# Side-chain requirements of a minibinder against SsrA-binding protein

The target was the bacterial SsrA-binding protein, with the sequence: MKIIAQNKKARFNYEILDKFEAGIVLKGSEVKSIREGSVNISDSFARFMKNGELFLVNANISEYKMSSLQNHKPTSSRKLLMHKEELKRLLGKVTTKTLTLVPLKIYFNEKNRVKVEIALAKGKKLYDKRDDMKERDTQREVERQFKKH

The starting design was an 86-residue minibinder: NRRRLIRLYFRFRRAFYRVRNATKLAFQQGYQQRGLEAGDDDEDGEEEEAEEADDREARRFYAGMRRFERLYQRRMRRLERRIRRQ

A model of the two together, with the target as the first chain:
């Protein structure tokens, strides 16, 4: 497994409930750009269409410099491939709850195929009183942080 | 005084992340719902234009979110400078 890009901030933004591996439909120029590491998934998410297909939205795969005029649009939506039973189960979960699907990483598997790890996630409870108390308890160390800069 | 400015710094930071996360989730859920409603019409030209419009909307939304974050960071750097002056 060769990891190409990660959504490193996903755990700060979301509570991750479950994870799945998906294939992704790509043009040849997109695969070449991914091999070069020219991909960003930090602002991307996945959604279902009415036909039950799942798409990765707003993932940036840069244009491949060596390609002809048949290059790709960097932020086009791209179909994700999963077993139909998994797709049906995920669709049920996202339609009955306030859940979202976000990519965690994109990588090459052992068969040299591009894969995307997708997480079923919900928004983190942002800040309860315990977090505020912890911030106050470490105020002296935070003040040192400001002095260094 | 300096402690008041530090409290304001963390209050702004908490508020920003709360707003940003809620806004992203609301957009993602609305975008999800429209995807579930799309495709009732089988006219190929309309479907392709609808997909391009959806892609453009997502790009504009996330570009707006990046601008929002840049404005926040600029405000926070200004507040940080004020704290260091105290």

The modelled site centred on target strand residues Phe45, Arg47, Phe48 and Val57, flanked by loops bearing Tyr14, Asp43, Lys50 and the stretch from Lys73 to Ser77. The binder laid two helices across this surface and also reached the target helix carrying Glu143 and Phe146.

All structures and binding changes described here were computed rather than measured. Each step applied one or more binder mutations to the best design so far and was judged against it.

## The target loop from Lys73 to Ser77

The first step, p.Arg3Asn/p.Glu52Asp, amounted to a neutral change in predicted binding, and the starting design was retained. Binder Asp52 kept the salt bridge to target Lys73 despite its shorter side chain. Binder Arg3 had only grazed target Glu143, so little was given up when Asn3 found no stable partner.

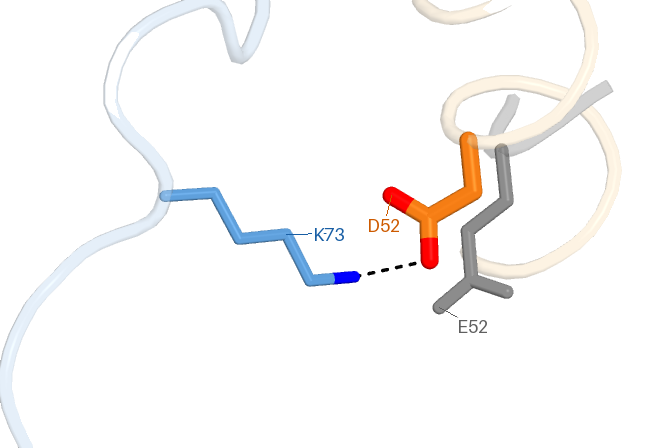
The p.Glu52Asp mutation beside target Lys73, with the old side chain in gray, the new one in orange and the target in blue. Each close-up shows one of several predicted models, with close polar atoms joined by dashes; the text goes by what most predictions agree on, which may be fewer bonds.

The binder with p.Asp55Glu was predicted to bind more strongly and became the best design so far. Like the aspartate, Glu55 hydrogen-bonded to the backbone and side chain of target Ser77, but it also packed against target Ser76. The extra methylene probably allowed a closer fit to this loop.

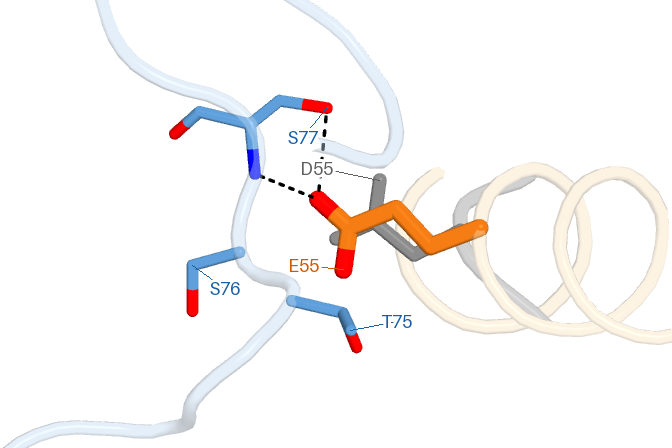
The p.Asp55Glu mutation with target Thr75, Ser76 and Ser77.

For p.Glu55Leu/p.Glu80Gly, predicted binding moved in neither direction, and the pair was not kept. Binder Leu55 rested against target Ser77 without the hydrogen bonds, while Gly80 lost most of the glutamate's packing on target Phe146. Side-chain bulk may therefore have mattered as much as polarity at binder position 55, although the two mutations were not separated.

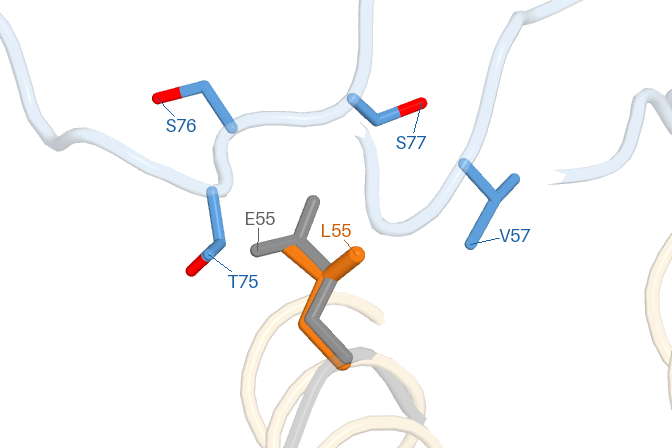
The p.Glu55Leu mutation with target Val57, Thr75, Ser76 and Ser77.

## The central strands and their margins

The p.Tyr31Arg/p.Asp40Ser step registered a large fall in predicted affinity and was rejected. Binder Tyr31 had lain against target Phe45, Arg47 and Val57, with a backbone hydrogen bond to Arg47, and binder Asp40 had formed a salt bridge with target Lys50. The variant could not be placed reliably. Exchanging an aromatic ring for a positive charge beside target Arg47 was one plausible cause, and removing the salt bridge was another.

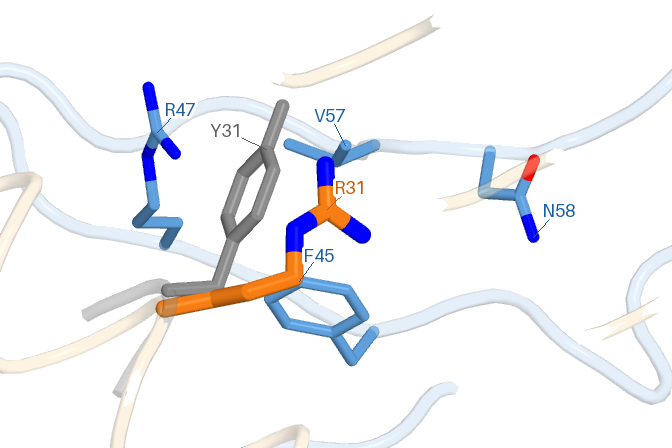
The p.Tyr31Arg mutation with target Phe45, Arg47, Val57 and Asn58.

The p.Gln28Thr/p.Gly35Phe pair represented a severe downgrade in modelled binding. Binder Gln28 had hydrogen-bonded to target Tyr14 and Thr100 while packing against Phe45, and binder Gly35 had shared a main-chain hydrogen bond with target Lys50. No dependable complex emerged. Threonine may have been too short to reach the glutamine's partners, or phenylalanine too bulky for the close approach of the backbones.

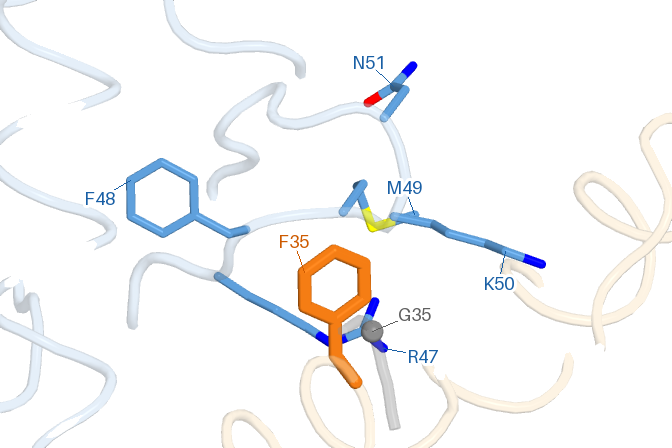
The p.Gly35Phe mutation beside the target segment from Arg47 to Asn51.

With p.Ala58Asp, the binder was predicted to be far weaker than the best design so far. Binder Ala58 had made only slight contact with target Val57 and Asn58, and the variant's position was uncertain. Lost contacts thus explained little; more likely, a larger, charged group was poorly accommodated next to the hydrophobic valine.

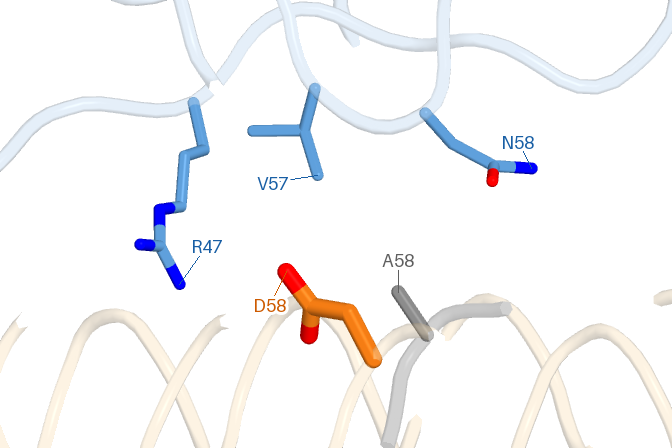
The p.Ala58Asp mutation with target Arg47, Val57 and Asn58.

For p.Gln28Lys, the direction of predicted binding was steeply downward, and no clear binding mode remained. A glutamine amide can both donate and accept hydrogen bonds, which suited the hydroxyls of target Tyr14 and Thr100. Lysine can only donate, and it presumably brought an unpaired charge against target Phe45.

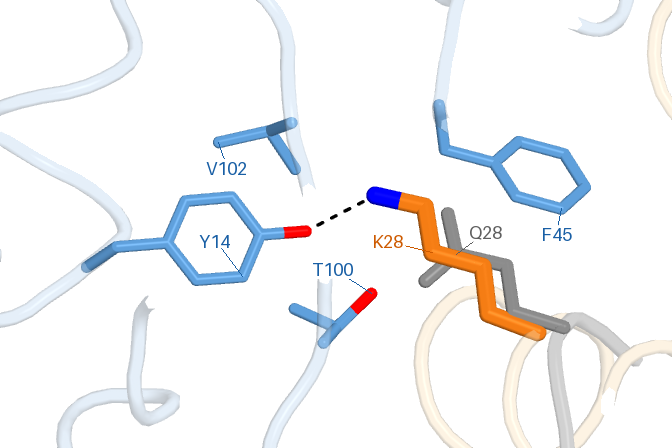
The p.Gln28Lys mutation with target Tyr14, Phe45, Thr100 and Val102.

The p.Arg2Trp/p.Leu36Ser step was marked by much lower computed affinity. Binder Arg2 had hydrogen-bonded to the backbone of target Phe146, and binder Leu36 had packed against target Phe48. Serine would offer that ring little hydrophobic surface, and tryptophan might not reproduce the arginine's bond. With two mutations and no trustworthy structure, the loss could not be assigned to either.

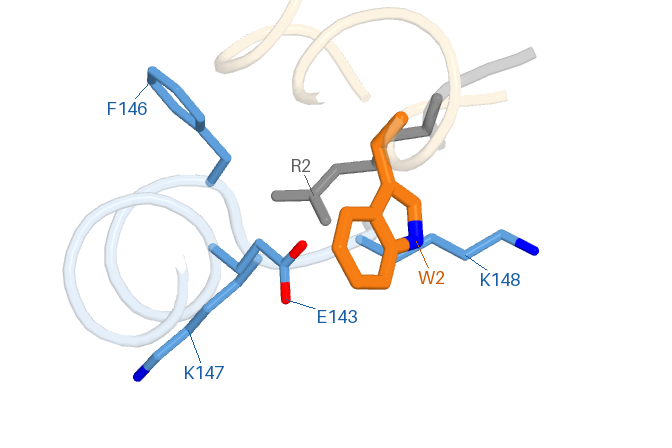
The p.Arg2Trp mutation, with the variant laid onto the earlier design's pose, near target Glu143, Phe146, Lys147 and Lys148.

The p.Gln32Lys mutation was a major setback for predicted binding and left the complex poorly defined. Binder Gln32 had packed against target Arg47 and Phe48 and hydrogen-bonded to the Phe48 backbone. A neutral amide is well suited to an exposed strand backbone, whereas lysine probably fitted less well and was repelled by the neighbouring arginine.

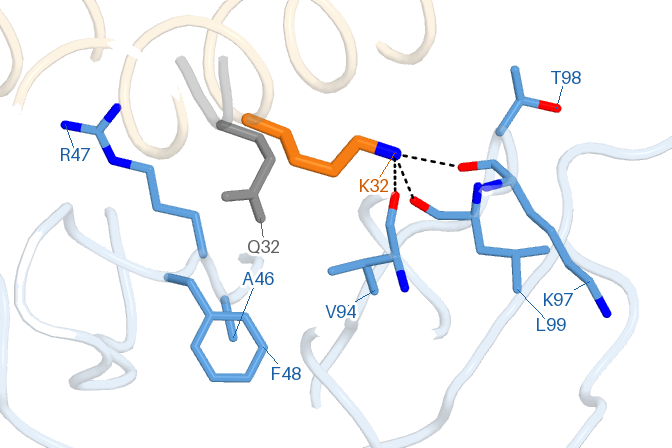
The p.Gln32Lys mutation with target residues including Ala46, Arg47, Phe48 and Leu99.

The binder carrying p.Gln28Pro/p.Tyr62Phe was a far weaker candidate in the predictions, with no settled placement. Proline removed the amide that had engaged target Tyr14 and Thr100, and it could also have distorted the binder's first helix. Binder Tyr62, which had lain against target Asp43 and Phe45, lost its hydroxyl. This step alone could not apportion the effect.

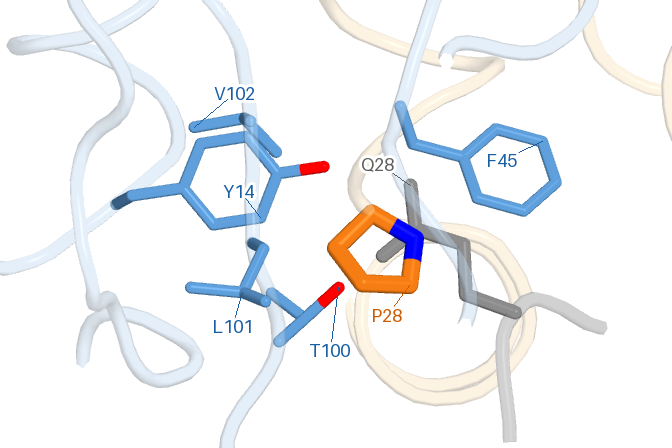
The p.Gln28Pro mutation, with the variant superposed on the earlier design's pose, near target Tyr14, Phe45 and Thr100.

Under p.Gln32Lys/p.Leu36Glu, expected binding moved sharply downward, and the binder could not be positioned with confidence. Both original side chains had packed against target Phe48, and both replacements were charged. Because the lysine had already caused a large loss alone, the result said little about glutamate at binder position 36.

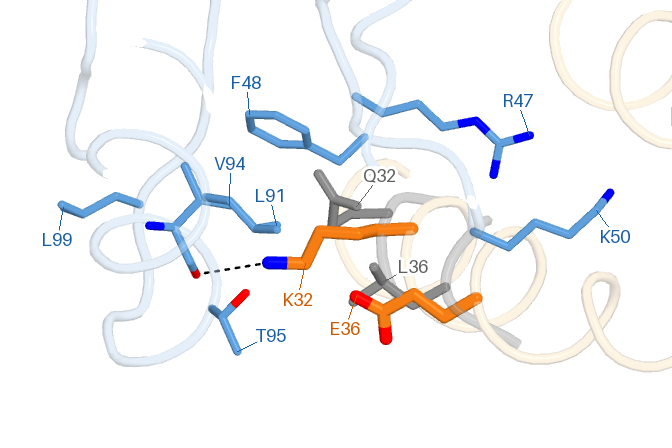
The p.Gln32Lys/p.Leu36Glu mutations with target residues including Arg47, Phe48, Lys50 and Val94.

The p.Tyr62Gln mutation registered a steep drop in predicted affinity and gave no reliable structure. A flexible, polar glutamine presumably could not replace the broad face that the tyrosine had presented to target Asp43 and Phe45. The best design so far still carried p.Asp55Glu alone.

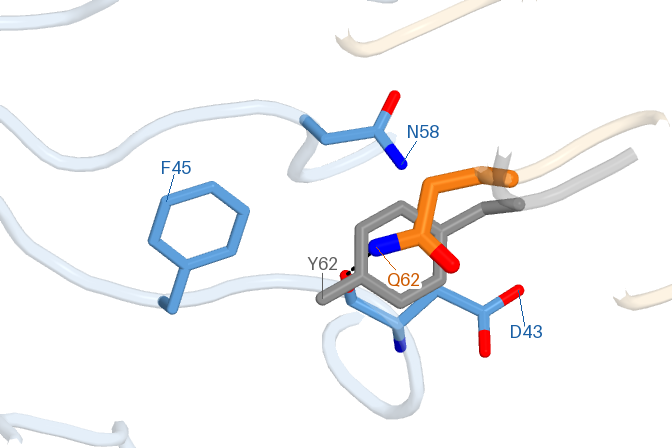
The p.Tyr62Gln mutation with target Asp43, Phe45 and Asn58.

The p.Asp54Glu/p.Tyr62Phe pair was an upgrade to predicted binding, and both mutations were carried forward. Binder Glu54 kept the salt bridge to target Arg47, and Phe62 kept the packing against target Asp43 and Phe45. These unchanged contacts did not explain the gain, and neither mutation could be credited alone. The tyrosine hydroxyl was dispensable here, however, which implicated proline in the earlier loss with p.Gln28Pro/p.Tyr62Phe.

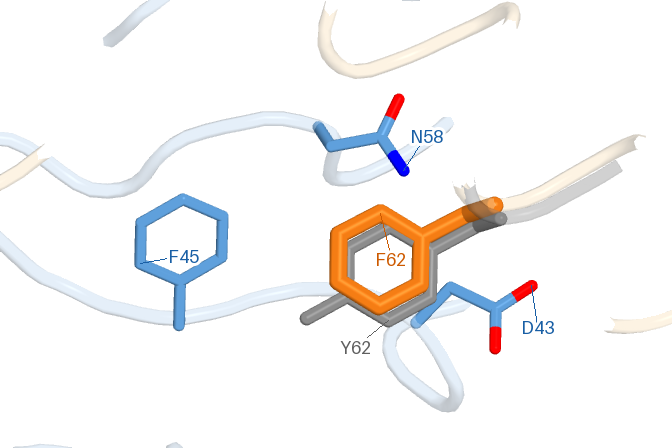
The p.Tyr62Phe mutation with target Asp43, Phe45 and Asn58.

The binder with p.Gln32Glu was predicted to be weaker and was set aside. Glu32 stayed against target Arg47, gaining contact with Phe45 and a hydrogen bond to Thr100, but it lost the packing and backbone bond to target Phe48. Binder Gln28 also lost its bond to target Thr100, and binder Phe27 its contact with target Phe45. A carboxylate cannot donate a hydrogen bond as an amide does, which may have prompted this rearrangement.

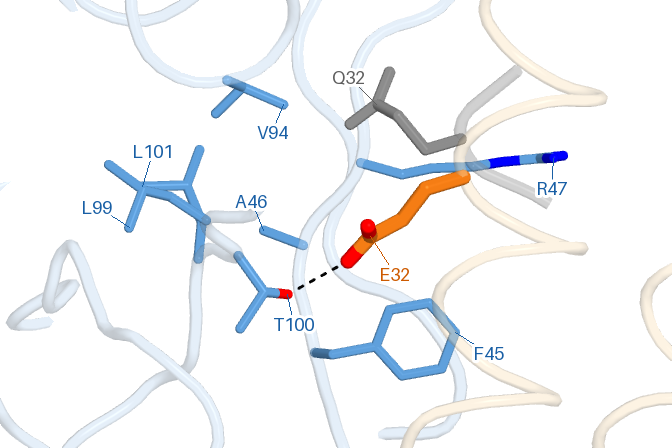
The p.Gln32Glu mutation with target residues including Phe45, Arg47 and Thr100.

## The target helix around Glu143

For p.Arg3Gln, modelled binding showed no clear movement, and the arginine was retained. In the best design so far, binder Arg3 formed a salt bridge with target Glu143, which Gln3 only brushed. New contacts, from binder Phe10 to target Thr138 and from binder Arg18 to target Asp128, may have compensated, or this peripheral bridge may simply have contributed little.

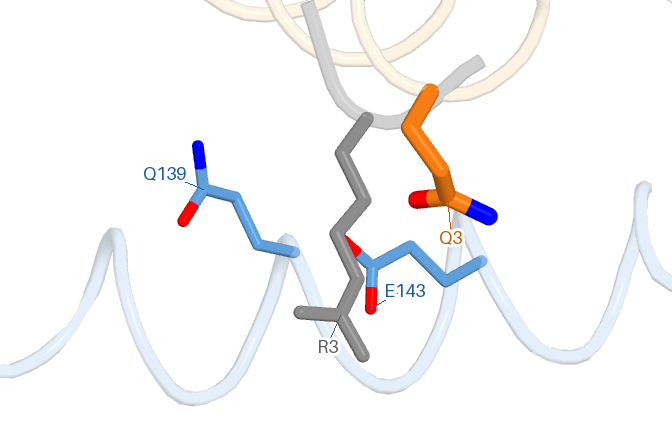
The p.Arg3Gln mutation with target Gln139 and Glu143.

## The surface around target Tyr14, Phe45 and Leu99

The p.Lys24Ile mutation registered a rise in predicted affinity and was kept. Binder Lys24 had formed a salt bridge with target Asp43 in the starting design, but by this stage it merely skimmed target Asn13. Ile24 was in similarly faint contact with target Tyr14, so the contacts did not account for the gain. Removing a charge that lacked a partner was one possible benefit.

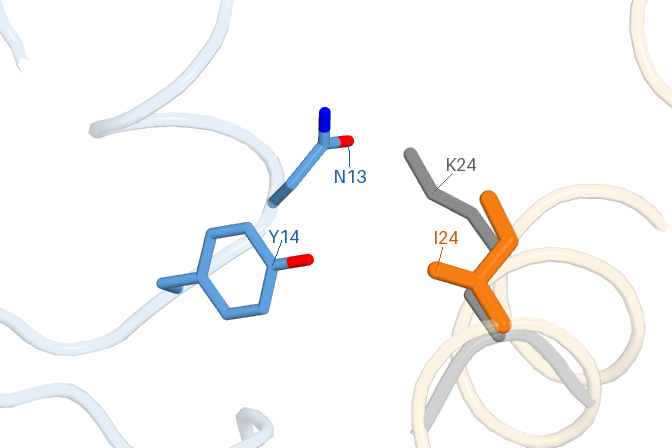
The p.Lys24Ile mutation with target Asn13 and Tyr14.

The p.Phe62Ile mutation amounted to a large downgrade in computed binding. Binder Ile62 still touched target Asp43 but packed against Asn58 in place of Phe45, and binder Arg14 lost its contact with target Tyr127. Together with the glutamine result, this suggested that binder position 62 needed an aromatic ring against target Phe45, and that hydrophobicity alone was insufficient.

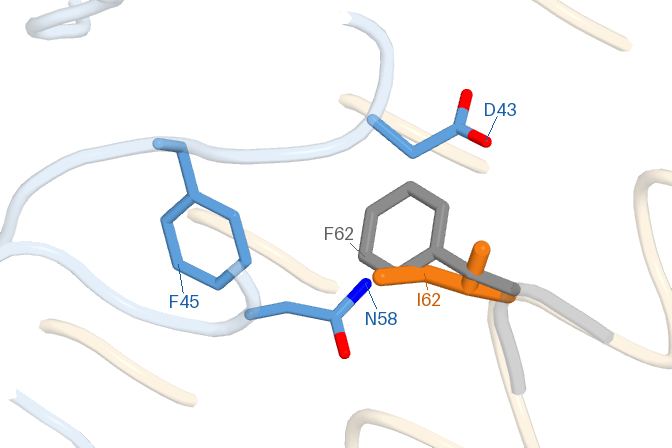
The p.Phe62Ile mutation with target Asp43, Phe45 and Asn58.

The binder with p.Gln29Trp was comparable in predicted binding to the best design so far and did not replace it. Binder Gln29 had hydrogen-bonded to the backbone of target Leu99, whereas Trp29 made only glancing contact with target Val94 and Lys97. The contact between binder Arg14 and target Tyr127 again disappeared, suggesting that neither it nor the hydrogen bond was essential.

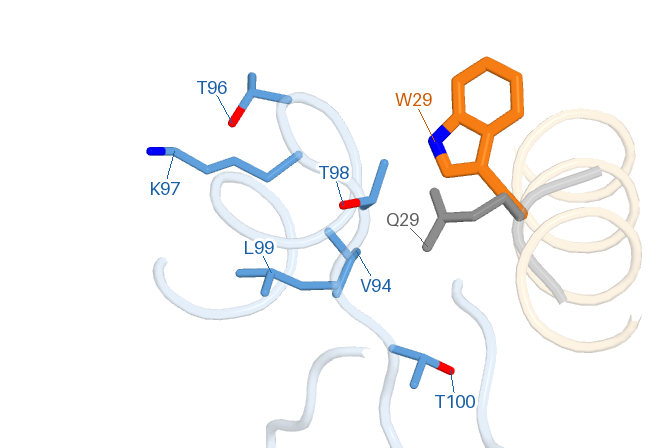
The p.Gln29Trp mutation with target residues including Val94, Lys97 and Leu99.

## The interface as a whole

The best design overall carried p.Lys24Ile/p.Asp54Glu/p.Asp55Glu/p.Tyr62Phe. It ranked far above the start in predicted binding, and its interface was modelled with confidence.

Its sequence was: NRRRLIRLYFRFRRAFYRVRNATILAFQQGYQQRGLEAGDDDEDGEEEEAEEAEEREARRFFAGMRRFERLYQRRMRRLERRIRRQ

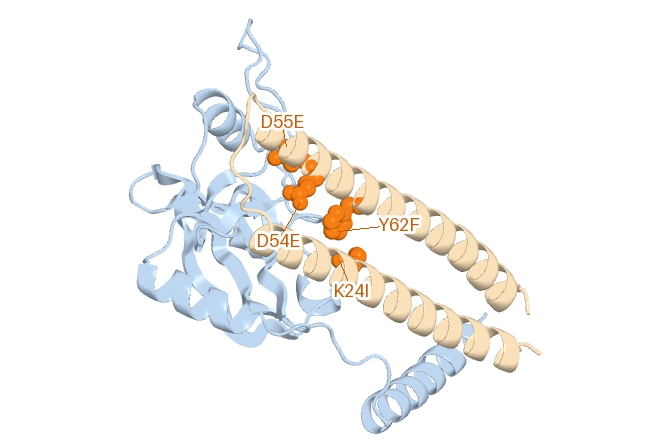
The final complex, with the target in pale blue, the binder in pale orange and the side chains that differ from the start as orange spheres.

The predictions favored a binder anchored on target Phe45, Arg47 and Phe48. Single mutations gave the clearest support to glutamine at binder position 28, bonded to target Tyr14 and Thr100; glutamine at 32, bonded to the target Phe48 backbone; a small, uncharged residue at 58; and an aromatic ring at 62. Binder Tyr31, Gly35 and Leu36 also appeared worth preserving, although they were changed only in pairs.

Around this core, the predictions favored glutamate over aspartate at binder position 55, facing target Ser76 and Ser77, isoleucine over lysine at 24, and Glu54 in combination with Phe62. Binder positions 3, 29, 52 and 80 tolerated the substitutions tried. The changes to avoid, on this computed evidence, were a positive charge at binder position 28, either charge at 32, aspartate at 58 and loss of the ring at 62.